Mutating a minibinder against replication protein P

The target is replication protein P from Pasteurellaceae, possibly a single domain of it.

Target sequence: MGAVTNPSHVVPKRSEALSQNADAFINWLFEELAGTFPAWKSAFDSQQSITTTKRIWFEALSENKIKRSEISQGLREARKSTNPFLPSVGQFIAWCKVIDYETLGLPSLEQLLKRLNHFAFFGLEEADKFSFKNDAEYWLITDLYRRERRYLWQESTLRSQAEQALLKMAKRIQAGENIPERAKAIEKPKEYIPAHPLVEAELRKRRSMKQEGWNG

The starting binder has 67 residues and three helices: MTKEEKKEVKKEVKEELKEAKKELKEAGKLNKFRMYALAFVLLQSFIILDDELVDELWDIADEVIKE

Structure prediction before any mutation:
């Protein structure tokens, strides 16, 4: 049996190529984090503890099915931190789940609570006199107002329910669901416009690369 | 993305994960965590802004992994 019987042109196994991409992904993420948190190494006493932390982070991100868009959001939130030390993976995942309500046409939680308090001066009987910003705000405020009064919520409960309602509305808008029109107004749902036209190009490129690397 | 393009992406993700699962099984390295790691990386490579499509792709991945 000769020492060299096959050329090095053998196509890599798919699982091996994906595993190499996994290493590249977590290394990229930690370079971004190192650039954001200048004291990130203070938590580590060896290269092995860094390697272990990268594995734990990768497992947590994959198990939580963190989307690419959410990783981008997490890095955006990380840049707002004044803490120079590396966050826990749980903290980073929480940052990944922050929703930019303003881009969805939604108020922040504090803005919603303030608007709800102002609406209480009008009540449902005079809702037609309240200038709602859009249909989503109309449904958020009127639904929260009804439920608060029906169930006699304490302030902490109202805050929790408002946060949940905001999140639910944001998820509906992100999914492309139509927000029901308030009784007299027509407002067409907005579609998301890709921030980078390359999303479609990368998808097509991925398909082409799959065929070349696999069928060859 | 068109409806046909989404359907093709779903088919390709399913086929890619099935092939990777077969390779890991033949190598004696198959486990749930490796499969979730591969699915996660595969989905990251598409850079998809449509979060609903990403959720649907994860449903497909879960089926392949649990099969």
């Amino acid at each position: 049996m000769g020492a060299v019987t096959n050329p090095s042109h053998v196509v890599p196994k798919r699982s091996e190529a994906l595993s190499q991409n996994a290493d590249a992904f977590i290394n990229w993420l930690f370079e971004e984090l190192a650039g954001t948190f200048p004291a990130w190494k203070s938590a580590f006493d060896s290269q092995q503890s860094i390697t272990t932390t990268k594995r734990i982070w990768f497992e947590a991100l994959s198990e939580n099915k963190i989307k690419r868009s959410e990783i981008s959001q997490g890095l955006r939130e990380a840049r707002k931190s004044t803490n120079p030390f590396l966050p826990s993976v749980g903290q980073f995942i929480a940052w990944c789940k922050v929703i930019d309500y303003e881009t969805l046409g939604l108020p922040s939680l504090e803005q919603l609570l303030k608007r709800l308090n102002h609406f209480a001066f009008f009540g449902l009987e005079e809702a037609d006199k309240f200038s709602f910003k859009n249909d989503a705000e109309y449904w958020l405020i009127t639904d929260l107002y009804r439920r608060e009064r029906r169930y006699l919520w304490q302030e902490s409960t109202l805050r929790s329910q408002a946060e949940q309602a905001l999140l639910k509305m944001a998820k509906r808008i992100q999914a492309g669901e139509n927000i029901p029109e308030r009784a007299k107004a027509i407002e067409k749902p907005k579609e998301y416009i890709p921030a980078h036209p390359l999303v479609e190009a990368e998808l097509r490129k991925r398909r082409s690369m799959k065929q070349e690397g696999w069928n060859g | 993305m068109t409806k046909e393009e989404k359907k093709e992406v779903k088919k390709e993700v399913k086929e890619e994960l099935k092939e990777a699962k077969k390779e890991l099984k033949e190598a004696g390295k198959l486990n749930k965590f490796r499969m979730y790691a591969l699915a996660f990386v595969l989905l990251q490579s598409f850079i998809i802004l449509d979060d609903e499509l990403v959720d649907e792709l994860w449903d497909i991945a879960d089926e392949v992994i649990k099969e």

The site is largely helical. It combines a hydrophobic patch (target L18, A22, F25, F58, L61 and I66) with basic residues, notably target R14, K65, K67 and R68. Binder helix 1 meets target K13 to S15, helix 2 lies across the patch, and helix 3 faces target K65 and K67. All structures and outcomes here are computed, with binding predicted from a model's score for the interface. Every mutation is in the binder, and each variant is built on and compared with the best design so far.

1. V41T with D51M is predicted to weaken binding greatly, and the starting design is kept. Binder V41 sits against target N21, A22 and F58, while binder D51 contacts target K67 and hydrogen-bonds to S69. The variant cannot be placed reliably. A hydroxyl in the hydrophobic patch or the loss of an acid beside a lysine could each be responsible.

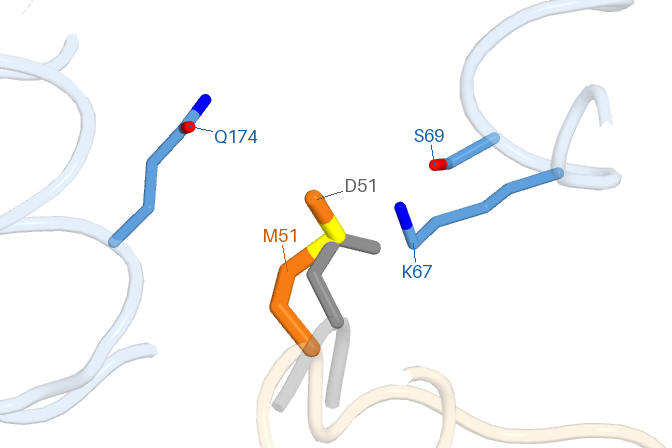
D51M, laid onto the earlier design's pose near target K67, S69 and Q174, with the old side chain gray, the new one orange and target residues blue. Only one of the repeated predictions is pictured each time, with dashes for its possible hydrogen bonds; the text counts only contacts that most of the models share.

2. E12L with F40Y is far inferior by the score and is dropped. Binder E12 has no regular target contact, whereas binder F40 nestles among target F25, F58, L61, S62 and I66. No dependable pose emerges. Tyrosine's hydroxyl may fit poorly in this mostly nonpolar pocket, although E12L cannot be excluded as a cause.

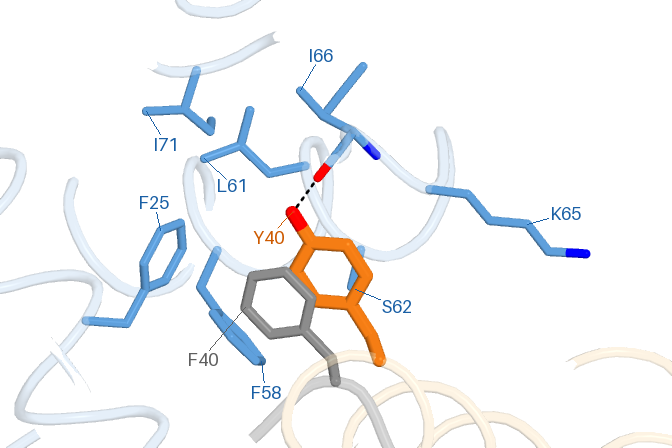
F40Y among target F25, F58, L61, S62, K65, I66 and I71.

3. F33K with Q44N is predicted to strengthen binding, and the variant becomes the best design so far. Binder F33 had no lasting contact, but K33 forms a salt bridge with target E59. Binder Q44 lay against target F25 and R68 and hydrogen-bonded to the I66 backbone. The shorter N44 gives up that packing and hydrogen-bonds to the backbone of both I66 and R68, with its own backbone also bonding to R68. The pose shifts too, and the gain cannot be assigned to either mutation alone.

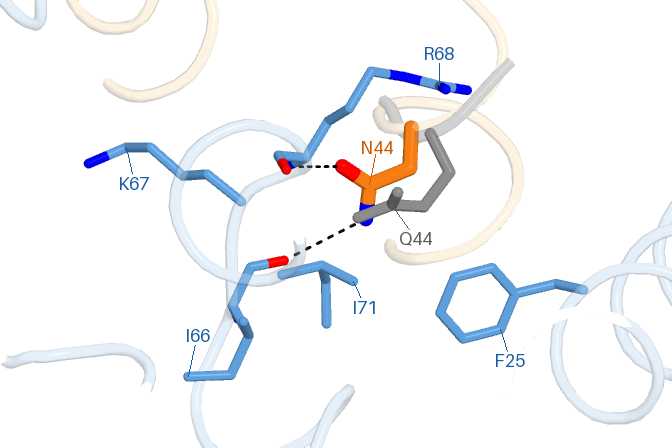
Q44N beside target F25, I66, K67, R68 and I71.

4. M1F with D62V scores as far inferior and is set aside. Binder M1, at the start of the chain, has no consistent target contact, while binder D62 on helix 3 forms a salt bridge with target K65. The variant's placement is uncertain. Valine cannot pair with a lysine's charge, which makes D62V the likelier cause.

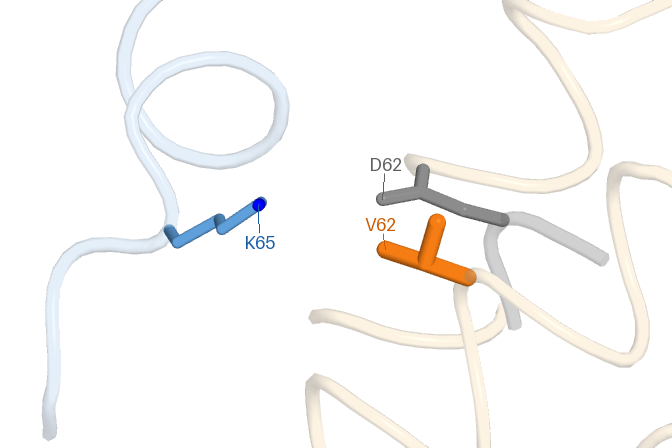
D62V next to target K65.

5. D62W alone is predicted to weaken binding sharply and is not kept. Tryptophan replaces the acid that pairs with target K65, and the model finds no convincing complex. This isolates binder position 62 as sensitive, presumably through the lost salt bridge, the added bulk or both.

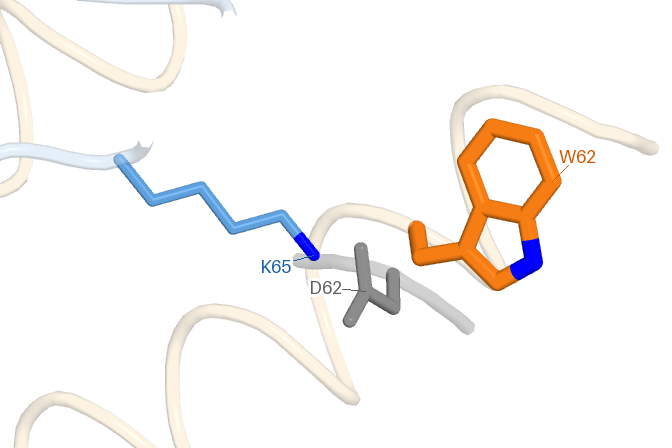
D62W next to target K65.

6. Y36G is superior by the score and is carried forward. Binder Y36, on helix 2, only grazed target S62 and K65, and glycine makes no persistent contact. The contacts do not explain the gain, especially as glycine usually destabilizes helices. Removing a bulky ring may let neighbouring residues settle closer to the target.

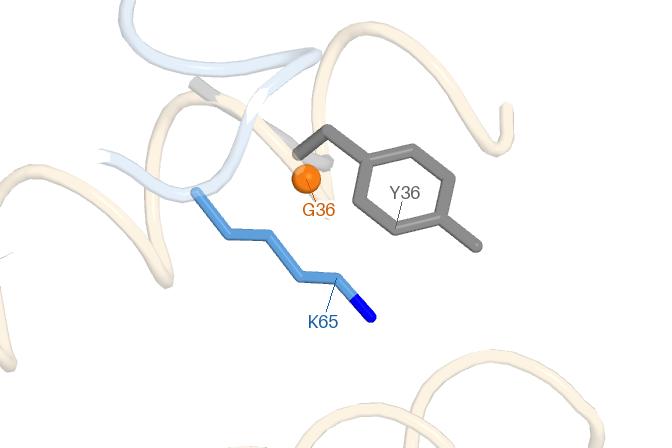
Y36G near target K65.

7. A20V with I47D is predicted to strengthen binding, and both join the best design so far. Binder A20 touched target S15, and the larger valine reaches R14 as well. In the binder loop after helix 2, I47 had no regular contact, while D47 brushes target R68. Fuller packing and an acid near an arginine are both plausible benefits, but they are not tested separately.

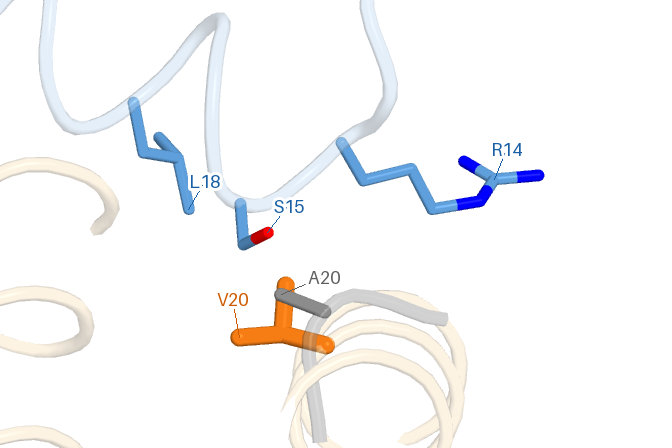
A20V beside target R14, S15 and L18.

8. E23F with D51S is far inferior by the score and is discarded. Binder E23 rests against target K13 and R14 and hydrogen-bonds to the backbone of R14 and S15 and to the S15 side chain. Phenylalanine cannot accept these bonds and only touches S15. Binder E19 also loses target R14, and binder L24 and L38 lose S15. Binder S51 replaces the aspartate's packing against target K67 with a hydrogen bond, so the damage appears to centre on position 23.

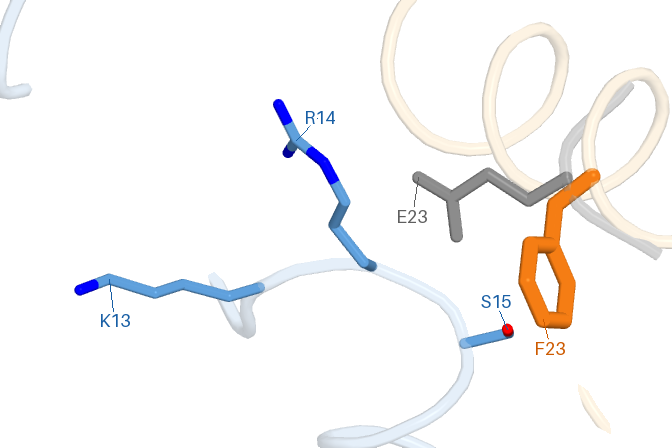
E23F beside target K13, R14 and S15.

9. L38W with L49E is predicted to weaken binding, so neither is retained. Binder W38 keeps the leucine's contacts with target S15 and L18 and adds S19. However, binder V20 loses target S15, and binder E23 loses its K13 contact and its bond to the R14 backbone, suggesting that the large ring displaces helix 1. Binder L49 skimmed target Q174, A175 and G176, whereas E49 has no steady partner, which may also contribute.

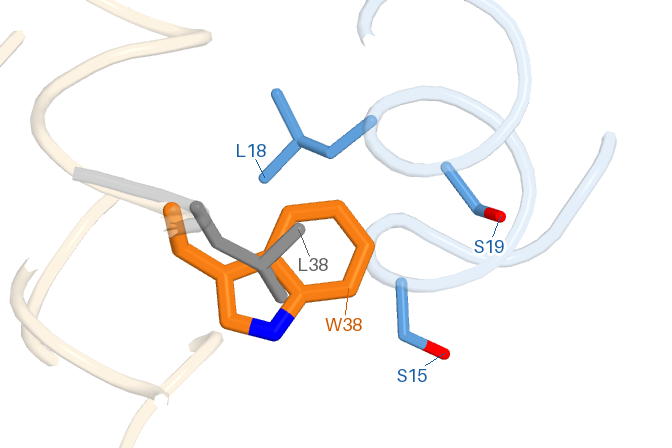
L38W against target S15, L18 and S19.

10. E16Q with L42I leaves predicted binding about the same, and the best design so far stands. Binder Q16 still lies against target R14 but loses the salt bridge, which binder E19 takes up, perhaps in compensation. Binder I42 contacts target L18 as leucine did. Elsewhere, binder L24 loses target S15, binder F40 loses target K65, and binder N44 loses its bond to the target I66 backbone, all without a clear net cost.

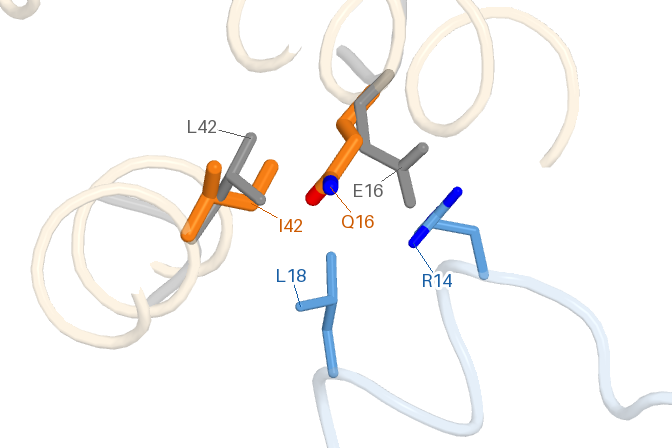
E16Q and L42I with target R14 and L18.

11. D50V is roughly equivalent by the score and is not adopted. Binder D50, a loop residue, lightly touched target A175, and valine has no stable contact, while binder D47 now lies more fully against target R68. Position 50 seems peripheral to the interface.

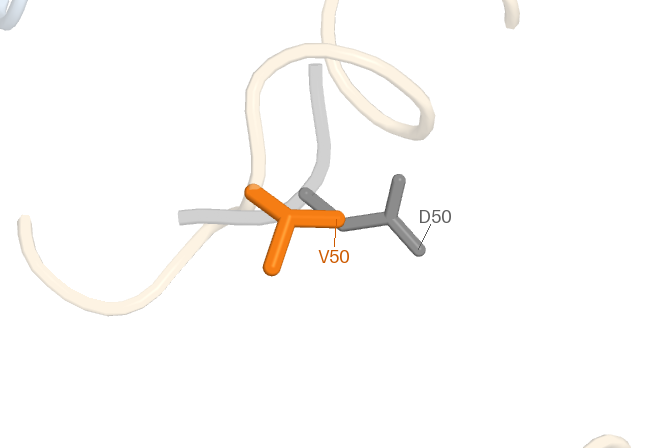
D50V, with the old binder laid onto the new pose and no target residue near enough to draw.

12. D55N with D62E is predicted to weaken binding severely and is dropped. Binder D55 and D62 form salt bridges with target K67 and K65 respectively, and the variant has no trustworthy pose. Both mutations look conservative, but asparagine removes a charge and glutamate extends one by a methylene group. Either the charge at 55 or the reach at 62 could be decisive.

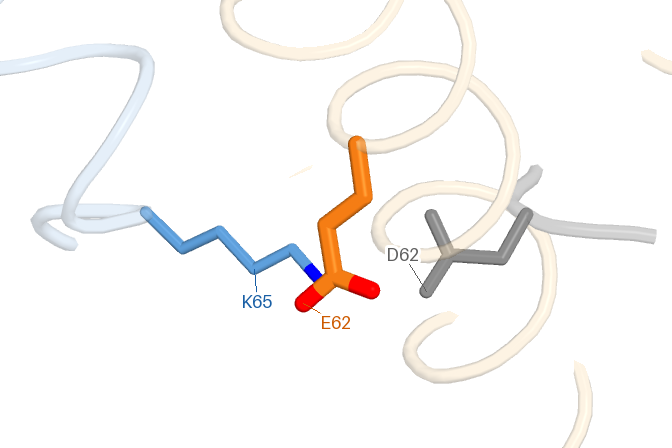
D62E, laid onto the earlier design's pose beside target K65.

13. L42V with F46L makes little difference to predicted binding and is not carried forward. Binder V42 keeps the contact with target L18, so this position seems to accept several aliphatic side chains. Binder F46 only brushed target R68, and L46 has no regular contact. Binder V20 loses target S15 and binder F40 loses target K65, with little apparent effect.

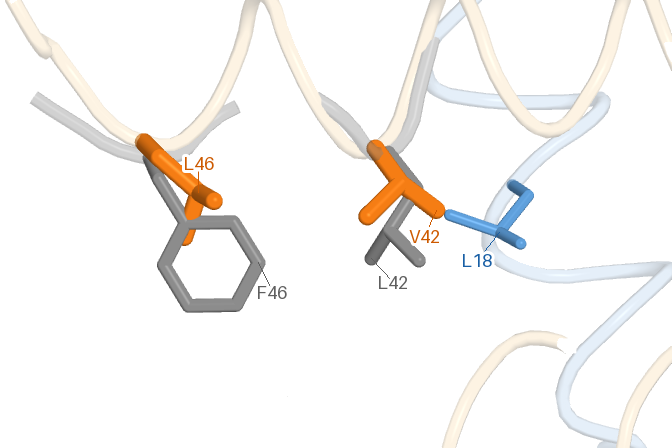
L42V and F46L, with target L18.

14. L49Y with D51S scores about level with the best design so far, which stays. Binder Y49 trades the leucine's faint contacts with target Q174 to G176 for packing against R68 and S69. Binder S51 keeps the contact with target K67 and adds a hydrogen bond to it. Serine's tolerance here points further to E23F as the problem in variant 8, although Y49 could be masking a cost.

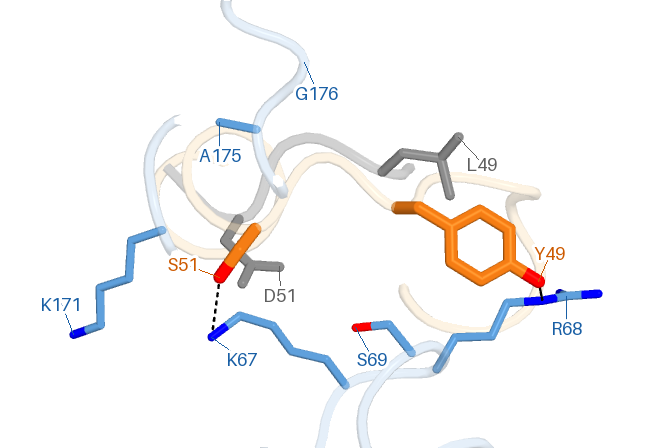
D51S and L49Y near target K67, R68, S69, K171, A175 and G176.

15. E23W with L24H is predicted to weaken binding greatly and is left behind. Binder W23 lies against target P12, giving up the glutamate's hydrogen bonds to R14 and S15. Binder H24 only grazes target S15, where leucine was in firm contact. Binder E19 again loses target R14, and binder L38 loses S15. The resemblance to variant 8 suggests that an aromatic ring cannot replace the glutamate's polar anchoring.

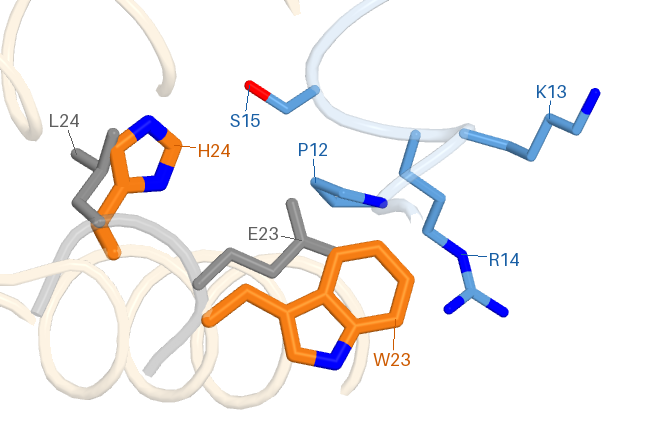
E23W and L24H near target P12, K13, R14 and S15.

16. A37N alone is far inferior by the score and is not kept. Binder A37 sits against the ring of target F58, and with asparagine the binder cannot be positioned reliably. A larger, polar side chain probably has neither room nor a good hydrogen-bonding partner there.

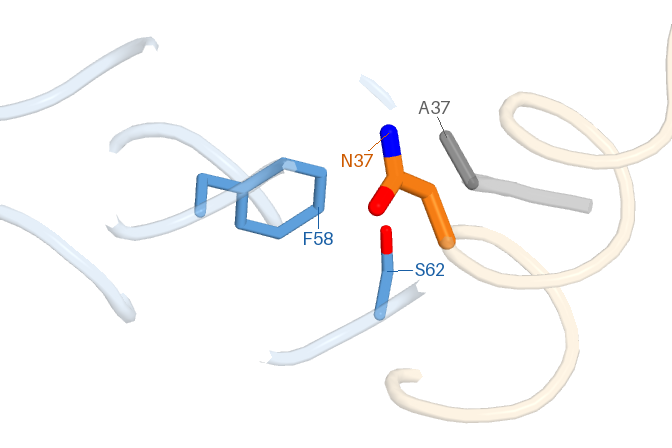
A37N, laid onto the earlier design's pose near target F58 and S62.

17. A37E with F40N is predicted to weaken binding sharply and is discarded. Binder A37 and F40 both contact target F58, and F40 also meets target F25, L61, S62, K65 and I66. No credible pose results. Putting a charge and an amide in their place probably disrupts the hydrophobic core, consistent with A37N, though their separate effects are unknown.

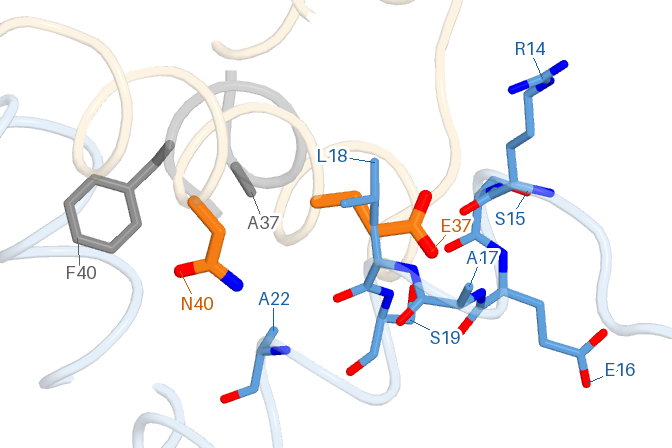
F40N and A37E, laid onto the earlier design's pose, with target R14, S15, E16, A17, L18, S19 and A22.

The best design overall is variant 7, which carries A20V, F33K, Y36G, Q44N and I47D. It is far superior to the start by the score, and its interface is modelled with confidence.

Final sequence: MTKEEKKEVKKEVKEELKEVKKELKEAGKLNKKRMGALAFVLLNSFDILDDELVDELWDIADEVIKE

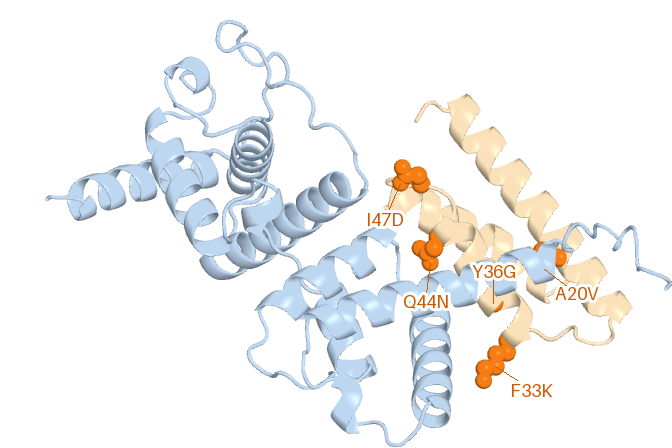
The final complex, with the target pale blue, the binder pale orange and side chains that differ from the start as orange spheres.

The predictions favor a nonpolar centre on binder helix 2: a small alanine at 37 against target F58, phenylalanine at 40 in the pocket of target F25, F58, L61 and I66, and valine at 41 against target L18, A22 and F58. Every variant that adds polarity at these positions fares much worse, although only position 37 is tested alone. Beside target L18, the predictions favor leucine at binder 38 and accept leucine, isoleucine or valine at 42.

Around this centre, they favor polar groups matched to the target: binder E23 for the hydrogen bonds to target R14 and S15, and binder D55 and D62 for target K67 and K65. Glycine is favored over tyrosine at binder 36. Binder K33 facing target E59 and N44 along the target I66 to R68 backbone are supported as a pair, as are binder V20 and D47. Binder positions 16, 46 and 50 appear more forgiving. The changes to avoid, on these predictions, are polar groups in the hydrophobic centre, aromatic rings at binder 23 or 38, and replacement of the aspartates at 55 and 62, even by close relatives.